The target is a CYTH domain-containing protein with this sequence: MEIERKFLTRNVPCPLSTLTCSSITQYYISVYPTIRIRQKDQAYWLTVKGSGTLSREEFNLPLTQEEFHILQKKAETLPIIKDRYTIPLGQALVAELDIYHGALEGLITTEVEFASEKDALQFQPPSWFGTEVTYDTRYTNASLALYGIPKEKQ

The starting design is a 65-residue minibinder: MRKPKPGEPLTPKDLEALLEVERIIGELVEISAEDDRSIDEAIEEGAPFDAIGRMMMEAARRARQ

This is the structural model for those sequences.
């Protein structure tokens, strides 16, 4: 079981050049149920997820680069293009800072994965974390792919 | 003693997704006739989503060898 909290990022806390970075490009062939392709650096994947709310049934098929490009033509949503940086937080916690590009330019999010619900509840975000969006479905990758960055009415 | 948890039953959307994935895999690799038949039969019988997915992954792996 993965336990995760997600935040908008208020500011980038350190020089990105000092951090481990992964380049991620992701396309949805279908959002519900999820049929998704992802390139992470030099690895390519097809992911299919079941539709249940209590089930995490899924399977992943490794793809070649050519297969990824063939399937890219089937994409029905905006691409998710982002760089993911890993930032140690201490106490074995790691933040994943995602800087989005392309259609989602300007969006920066931070995610933290926890070993337990107790750790997640006790976590006090550093000052560079912004609004928590863990339960805001507008900020799932699927919603971002369908609708772009949520727009707040003023 | 706990029994193994079965996979979730197929919904109409799960079936649609599996059929689309089957078409996608068939465009990428030449699945053997035996594997293609086994996958089709599993879908028709309503086998669990995860079981059909594993069949598709194994079929693709075999075709790439």
């Amino acid at each position: 079981m993965e336990i995760e909290r997600k935040f908008l990022t208020r500011n980038v806390p350190c020089p990105l050049s000092t951090l481990t970075c992964s380049s991620i490009t992701q396309y949805y062939i279908s959002v519900y149920p999820t049929i998704r392709i992802r390139q992470k650096d030099q690895a390519y994947w097809l992911t299919v997820k079941g539709s249940g709310t209590l089930s995490r049934e899924e399977f992943n098929l490794p793809l070649t680069q050519e297969e990824f490009h063939i399937l890219q033509k089937k994409a029905e949503t905006l691409p998710i293009i982002k760089d993911r940086y890993t930032i140690p937080l201490g106490q074995a916690l790691v933040a994943e800072l995602d800087i989005y590009h392309g259609a989602l330019e300007g969006l920066i999010t931070t995610e933290v994965e926890f070993a337990s619900e107790k750790d997640a509840l006790q976590f006090q975000p550093p000052s560079w974390f912004g609004t928590e969006v863990t339960y805001d479905t507008r900020y799932t990758n699927a919603s971002l792919a369908l609708y772009g960055i949520p727009k707040e009415k003023q | 003693m706990r029994k193994p948890k079965p996979g979730e039953p197929l919904t109409p959307k799960d079936l649609e997704a599996l059929l689309e994935v089957e078409r996608i895999i068939g465009e990428l690799v030449e699945i053997s006739a035996e594997d293609d038949r086994s996958i089709d039969e599993a879908i028709e019988e309503g086998a669990p989503f995860d079981a059909i997915g594993r069949m598709m992954m194994e079929a693709a792996r075999r075709a790439r060898q």

The site is a largely hydrophobic surface formed by the target's strand residues I29, I35, V48, F59 and L61. It is bordered by loops carrying P33 and S51 and by a helix carrying E67, I70, L71 and K74. The binder covers it with helices 1 and 3, its E27 and R64 forming salt bridges with target K74 and E67, respectively. All structures and binding outcomes here are computed rather than measured.

## Round 1: F49W/G53V/R54E

Predicted binding improves with F49W/G53V/R54E, and this variant becomes the running best. In helix 3, W49 keeps the old phenylalanine's contacts with target V48 and G50, leaves K49 and F59, and reaches P33. Where glycine only grazed target F59, V53 rests against it and V48. Position 54, previously without a steady partner, also meets target F59, as does binder D50.

The pose shifts, bringing binder I24 against target I35 and binder E27 against target K74. Better coverage of the hydrophobic strands may explain the gain, but no single edit can be credited.

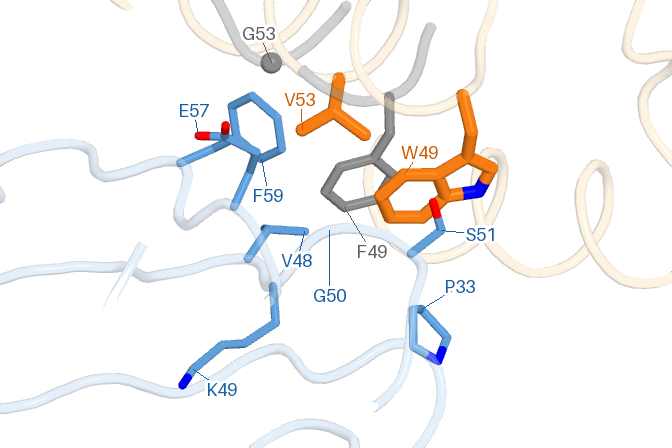
F49W and G53V are shown with old side chains in gray, new ones in orange, and target residues, including P33, V48 and F59, in blue. In every panel, a dashed line is a polar contact in that particular model; a bond that most other predictions lack is treated as absent in the text.

## Round 2: L28I

Swapped into the running best, L28I boosts predicted binding and is carried forward. This helix 1 position faces the target's helix, where leucine contacts E67 and L71. Isoleucine keeps both and adds target I70. Since the side chains are isomers, the benefit probably comes from shape, with branching nearer the backbone fitting this surface better.

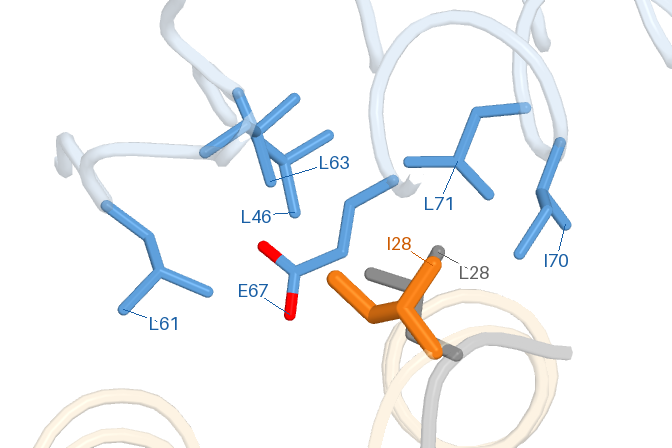
L28I is shown with target L61, E67, I70 and L71.

## Round 3: I24F

The I24F variant is predicted to lose affinity and is set aside. In helix 1, I24 sits among target I29, I35 and L71. Phenylalanine retains these neighbours and reaches target K74, while binder M57 gains target L46 and binder R23 no longer lies near the like charge of K74. These apparently favorable changes do not explain the loss, although a flat ring may fit less well than a branched aliphatic group.

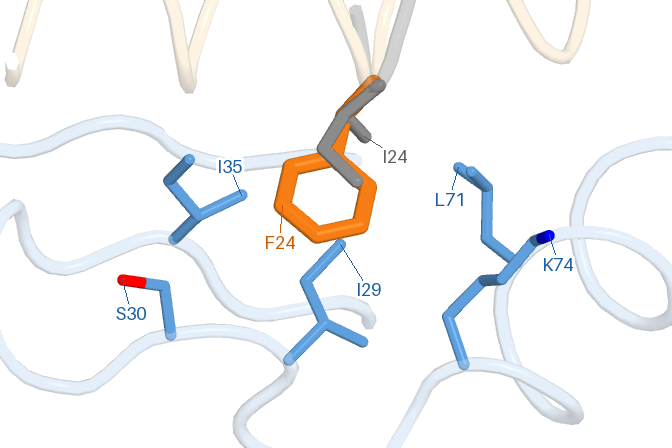
I24F is shown among target I29, I35, L71 and K74.

## Round 4: V21A

Modelled binding worsens with V21A, so valine stays. From helix 1, V21 spans target P33, I35 and V48, whereas alanine reaches only V48. The pose shifts: binder D50 loses target F59 and binder V53 loses target V48, while new contacts include a hydrogen bond from binder D14 to the target S51 backbone. The smaller side chain probably leaves a central hydrophobic space underfilled.

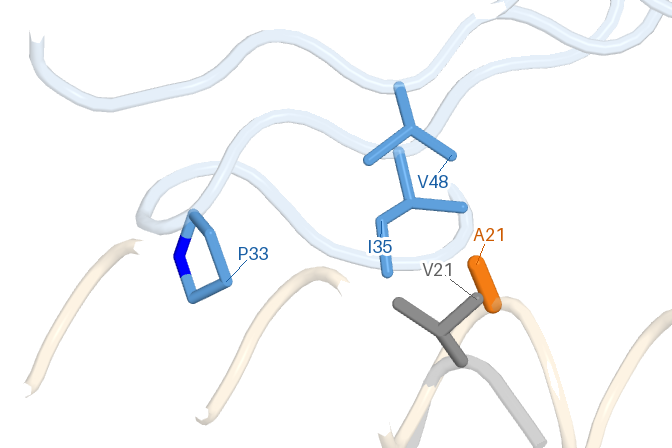
V21A is shown beside target P33, I35 and V48.

## Round 5: I24L/D50F/R61E

Introduced into the running best, I24L/D50F/R61E impairs computed binding and is dropped. L24 keeps target I29, I35 and L71 and adds K74. F50 stays against target F59 while removing a negative charge near target E57. In helix 3, E61 lies against target L61 and P62 but lacks the arginine's hydrogen bond to the target N60 backbone. That lost bond or the altered branching at position 24 could be responsible, but the effects cannot be separated.

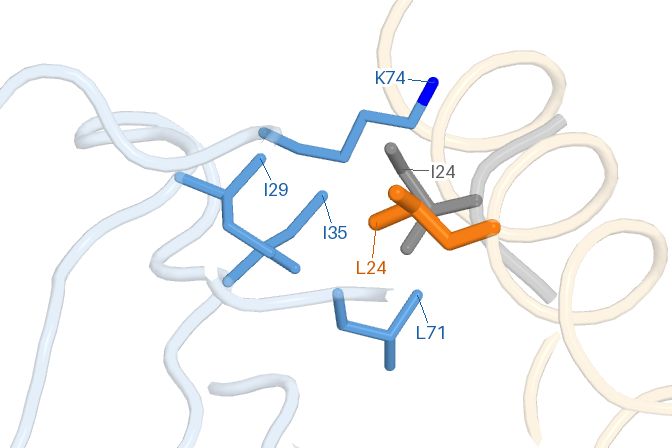
I24L is shown with target I29, I35, L71 and K74.

## Round 6: A17E

The A17E variant roughly keeps its predicted affinity and is not adopted. Glutamate preserves this helix 1 position's contact with target P33 and adds a hydrogen bond to target S51, while binder E20 loses its contact with P33. The changes may offset each other, and a hydrogen bond competing with water often yields little.

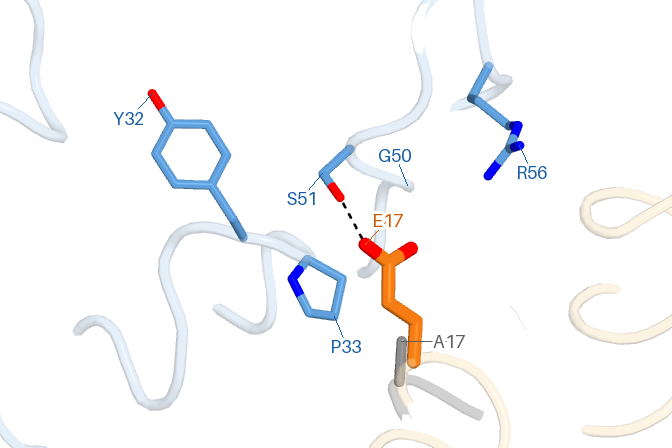
A17E is shown near target Y32, P33 and S51.

## Round 7: M1I

Predicted binding holds with M1I, and the running best is unchanged. The binder's N-terminal methionine only brushes target G52, and isoleucine finds no steady partner. In this design the position seems too loosely engaged for the exchange to matter.

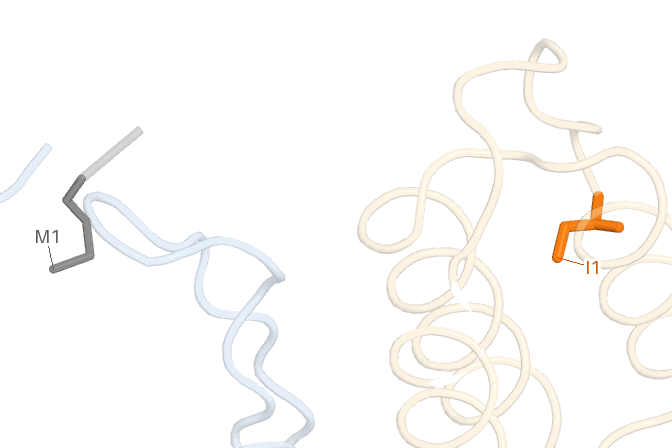
M1I is shown with the old binder laid onto the new pose and no target residue close enough to draw.

## Round 8: K3H/P4S/I28Y

Swapped into the running best, K3H/P4S/I28Y severely impairs modelled binding and is discarded. The binder takes a different pose, with H3 in its N-terminal loop meeting target S30, and S4 skimming target L146 where proline skimmed S51. Y28 abandons target E67, I70 and L71 for L61 and a hydrogen bond to the P62 backbone. Tyrosine may be too bulky for the isoleucine's place, though losing the loop's rigid proline could also contribute.

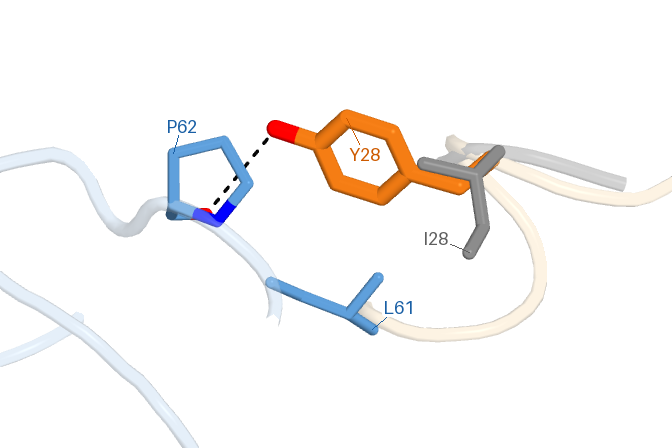
I28Y is shown with target L61 and P62, the old binder laid onto the new pose.

## Round 9: A17L

The A17L variant loses predicted affinity and is not kept. Leucine touches target P33 as alanine does. Binder E20 moves from target P33 to I35, while binder I24 and W49 gain target L46 and F59, respectively. The contacts offer no clear cause. Since glutamate is tolerated here, the difficulty may be branched hydrophobic bulk more than size alone.

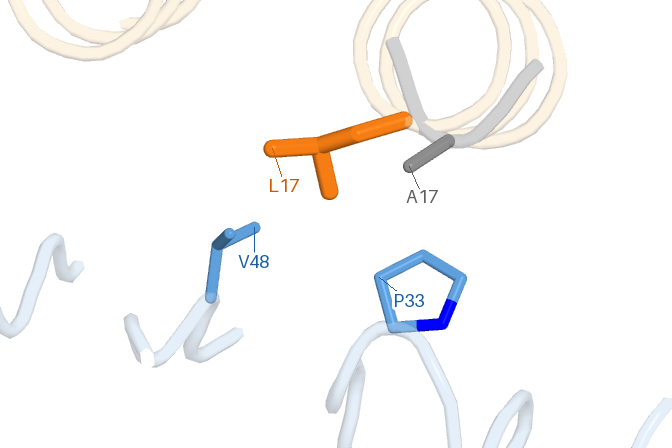
A17L is shown beside target P33 and V48.

## Round 10: R23D

Computed binding holds with R23D, and the running best retains arginine. R23, in helix 1, lies near the positive charge of target K74. Aspartate removes that potential repulsion but forms no steady contact of its own. The like charges probably cost little, perhaps because solvent screens them.

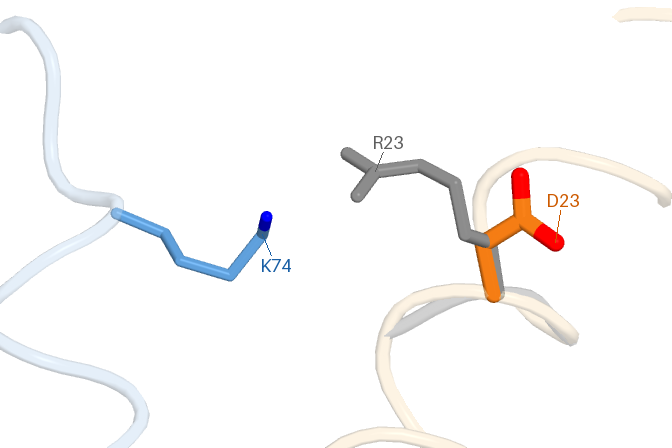
R23D is shown with target K74.

## Round 11: V21R/E27R/M57A

Placed in the running best, V21R/E27R/M57A sharply impairs predicted binding and is rejected. The variant cannot be placed reliably, so only the old contacts inform an explanation. V21R puts a charge where valine meets target P33, I35 and V48. E27R replaces the salt-bridge partner of target K74 with a like charge, and M57A truncates a helix 3 side chain covering target V48, F59 and L61. Each is plausibly harmful, but their shares are unknown.

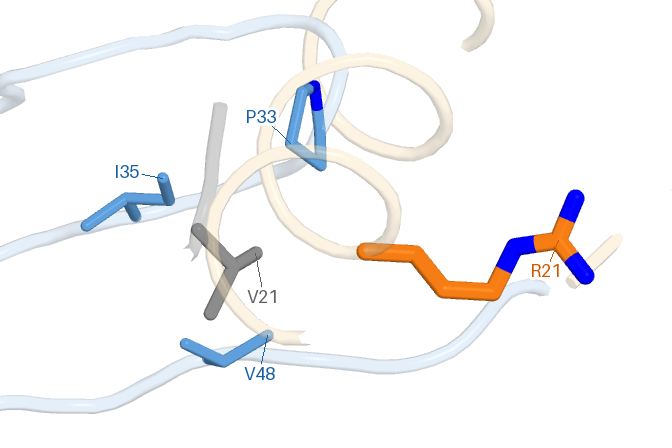
V21R is shown with target P33, I35 and V48, the variant laid onto the earlier design's pose.

## Round 12: V29N

The V29N variant is predicted to lose much of its affinity and is dropped. Binder V29, in the loop after helix 1, makes only glancing contact with target E67, yet the variant has no dependable pose. The contacts do not explain this. Valine may support the binder's own structure at the end of the helix.

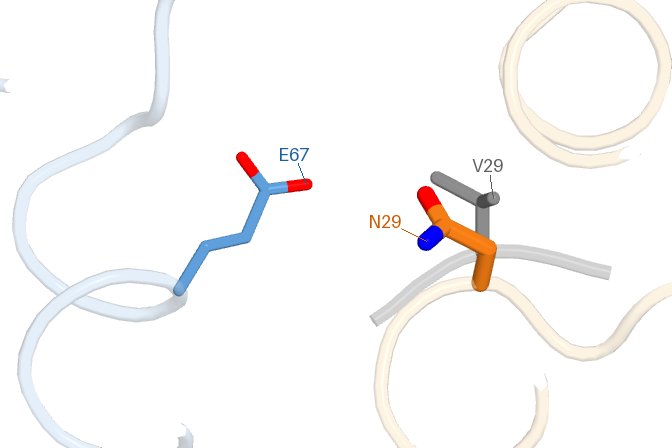
V29N is shown near target E67.

## Round 13: I24L/I25K/D50F

Modelled binding worsens greatly with I24L/I25K/D50F, and the running best stands. No reliable pose emerges. In the running best, I24 contacts target I29, I35 and L71, D50 contacts target F59, and I25 only just reaches target L46. Because I24L and D50F still allow a pose in round 5, suspicion falls on I25K, which may force a charge from helix 1 into hydrophobic surroundings. It is not tested alone, however.

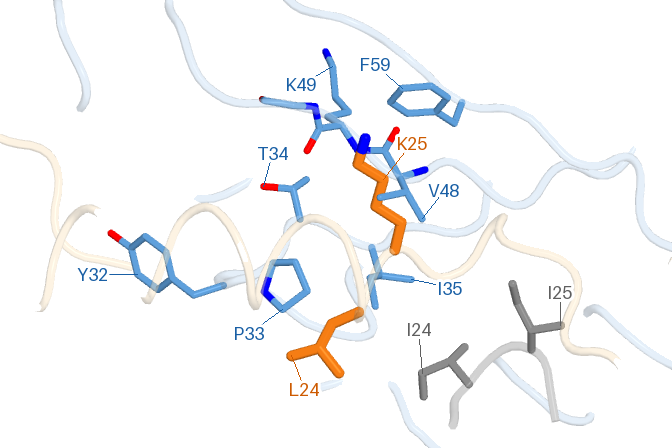
I24L and I25K are shown with target P33, I35, V48 and F59, the variant laid onto the earlier design's pose.

## Round 14: A17I

Swapped into the running best, A17I strongly impairs predicted binding and is discarded. The binder adopts a different pose, in which residue 17 leaves target P33 for I29 and K74. As with leucine, branched hydrophobic bulk seems poorly suited to the space beside P33, and branching next to the backbone may be harder still to accommodate.

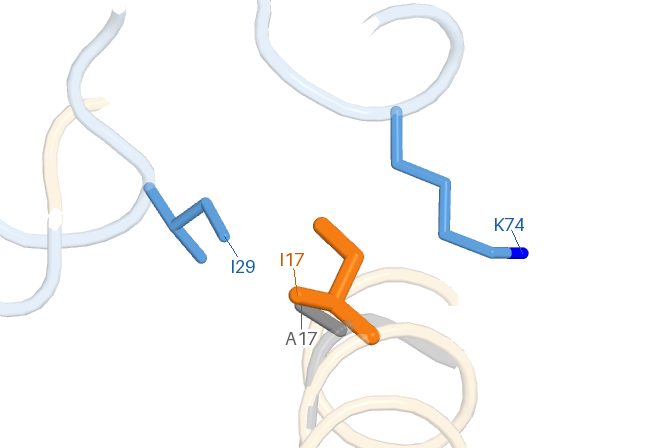
A17I is shown with target I29 and K74, the old binder laid onto the new pose.

## Round 15: I28M

The I28M variant suffers a large loss of computed affinity, so isoleucine stays. Whereas I28 nestles against target E67, I70 and L71, the methionine variant has no trustworthy placement. Together with the leucine and tyrosine results, this suggests that hydrophobicity is insufficient here and that a compact, beta-branched shape matters.

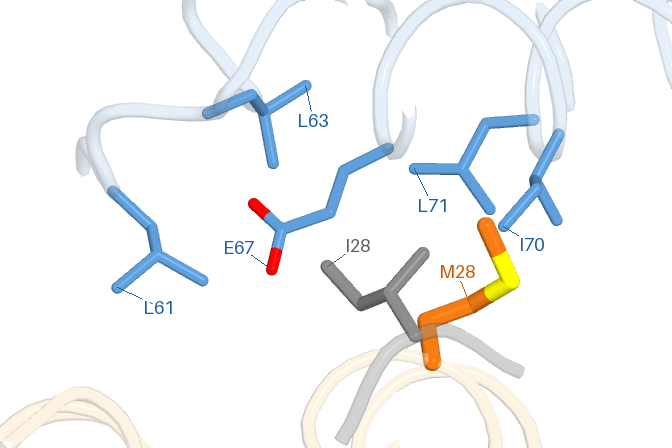
I28M is shown with target E67, I70 and L71, the variant laid onto the earlier design's pose.

## Round 16: D14E

Predicted binding improves with D14E, which joins the running best. By this stage D14, in helix 1, has no steady target contact, and the longer glutamate only grazes target Y32. The clearer changes lie elsewhere: binder M1 settles against target Y32 and S51, and binder W49 against target P33. The benefit may therefore be indirect, arising from better seating against the target's loops.

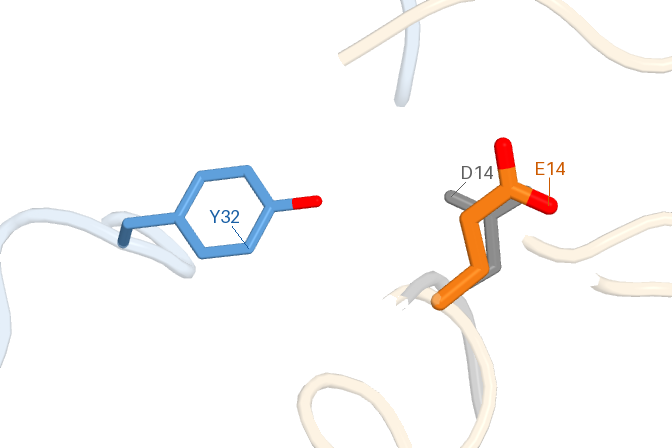
D14E is shown beside target Y32.

## Round 17: A60I

Introduced into the running best, A60I greatly impairs modelled binding and is rejected. Both side chains contact target L61 from helix 3, but with isoleucine the pose shifts. Binder E20, I24 and I25 gain target I35, L71 and F59, respectively, while binder M1 loses target Y32 and S51 and its backbone hydrogen bond with G52. The larger residue probably acts as a wedge where alanine allows a close approach.

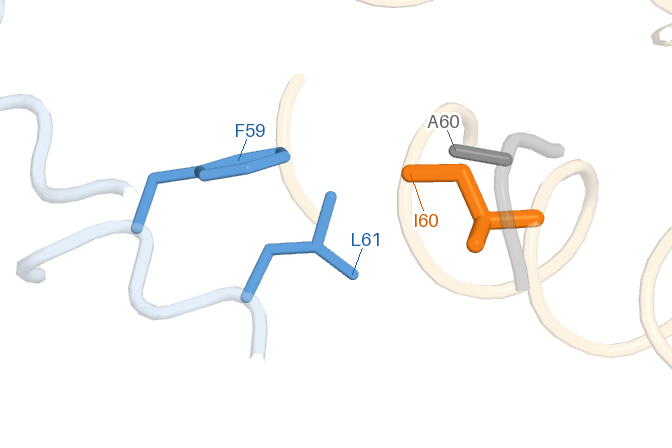
A60I is shown with target F59 and L61.

## The final design and the target's preferences

The overall best carries D14E/L28I/F49W/G53V/R54E: MRKPKPGEPLTPKELEALLEVERIIGEIVEISAEDDRSIDEAIEEGAPWDAIVEMMMEAARRARQ

It is predicted to bind far better than the starting design, and its interface is modelled with confidence.

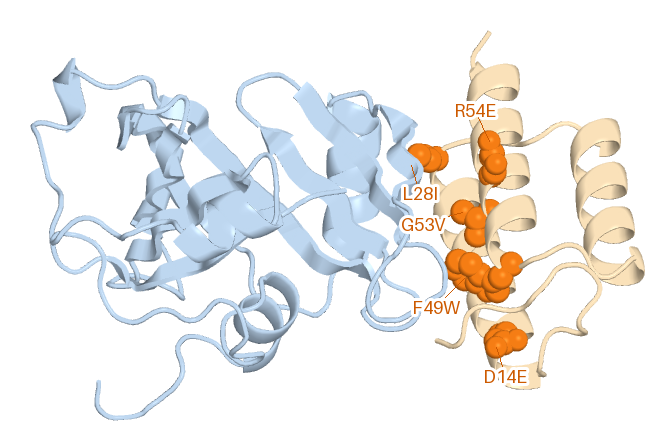
The whole final complex is shown with the target in pale blue, the binder in pale orange, and side chains that differ from the start as orange spheres.

The predictions favor a hydrophobic center with closely matched shapes. On binder helix 1, this means valine at 21 against target P33, I35 and V48, isoleucine at 24 against target I29 and I35, and isoleucine at 28 against the target's helix. On helix 3, W49, V53 and E54, favored as a group, join M57 in covering the surface from target P33 across V48 and F59 to L61. Alanine suits binder positions 17 and 60, although 17 also tolerates glutamate.

Around this center, the favored design keeps salt bridges from binder E27 to target K74 and from binder R64 to target E67. Binder D50, R61 and R64 form hydrogen bonds to the target backbone at S51, N60 and P62, respectively, though none of these polar contacts is tested in isolation. Glutamate is preferred to aspartate at binder position 14, while reversing the charge at 23 makes little difference.

The predictions disfavor shrinking binder V21, placing phenylalanine at 24 or methionine at 28, adding branched hydrophobic bulk at 17 or 60, and replacing V29 with asparagine. Combinations that put positive charge at 21, 25 or 27 also fare poorly. Added contacts often accompany weaker predicted binding, so this target appears to reward side chains that fit the available space more than those that simply touch more of it.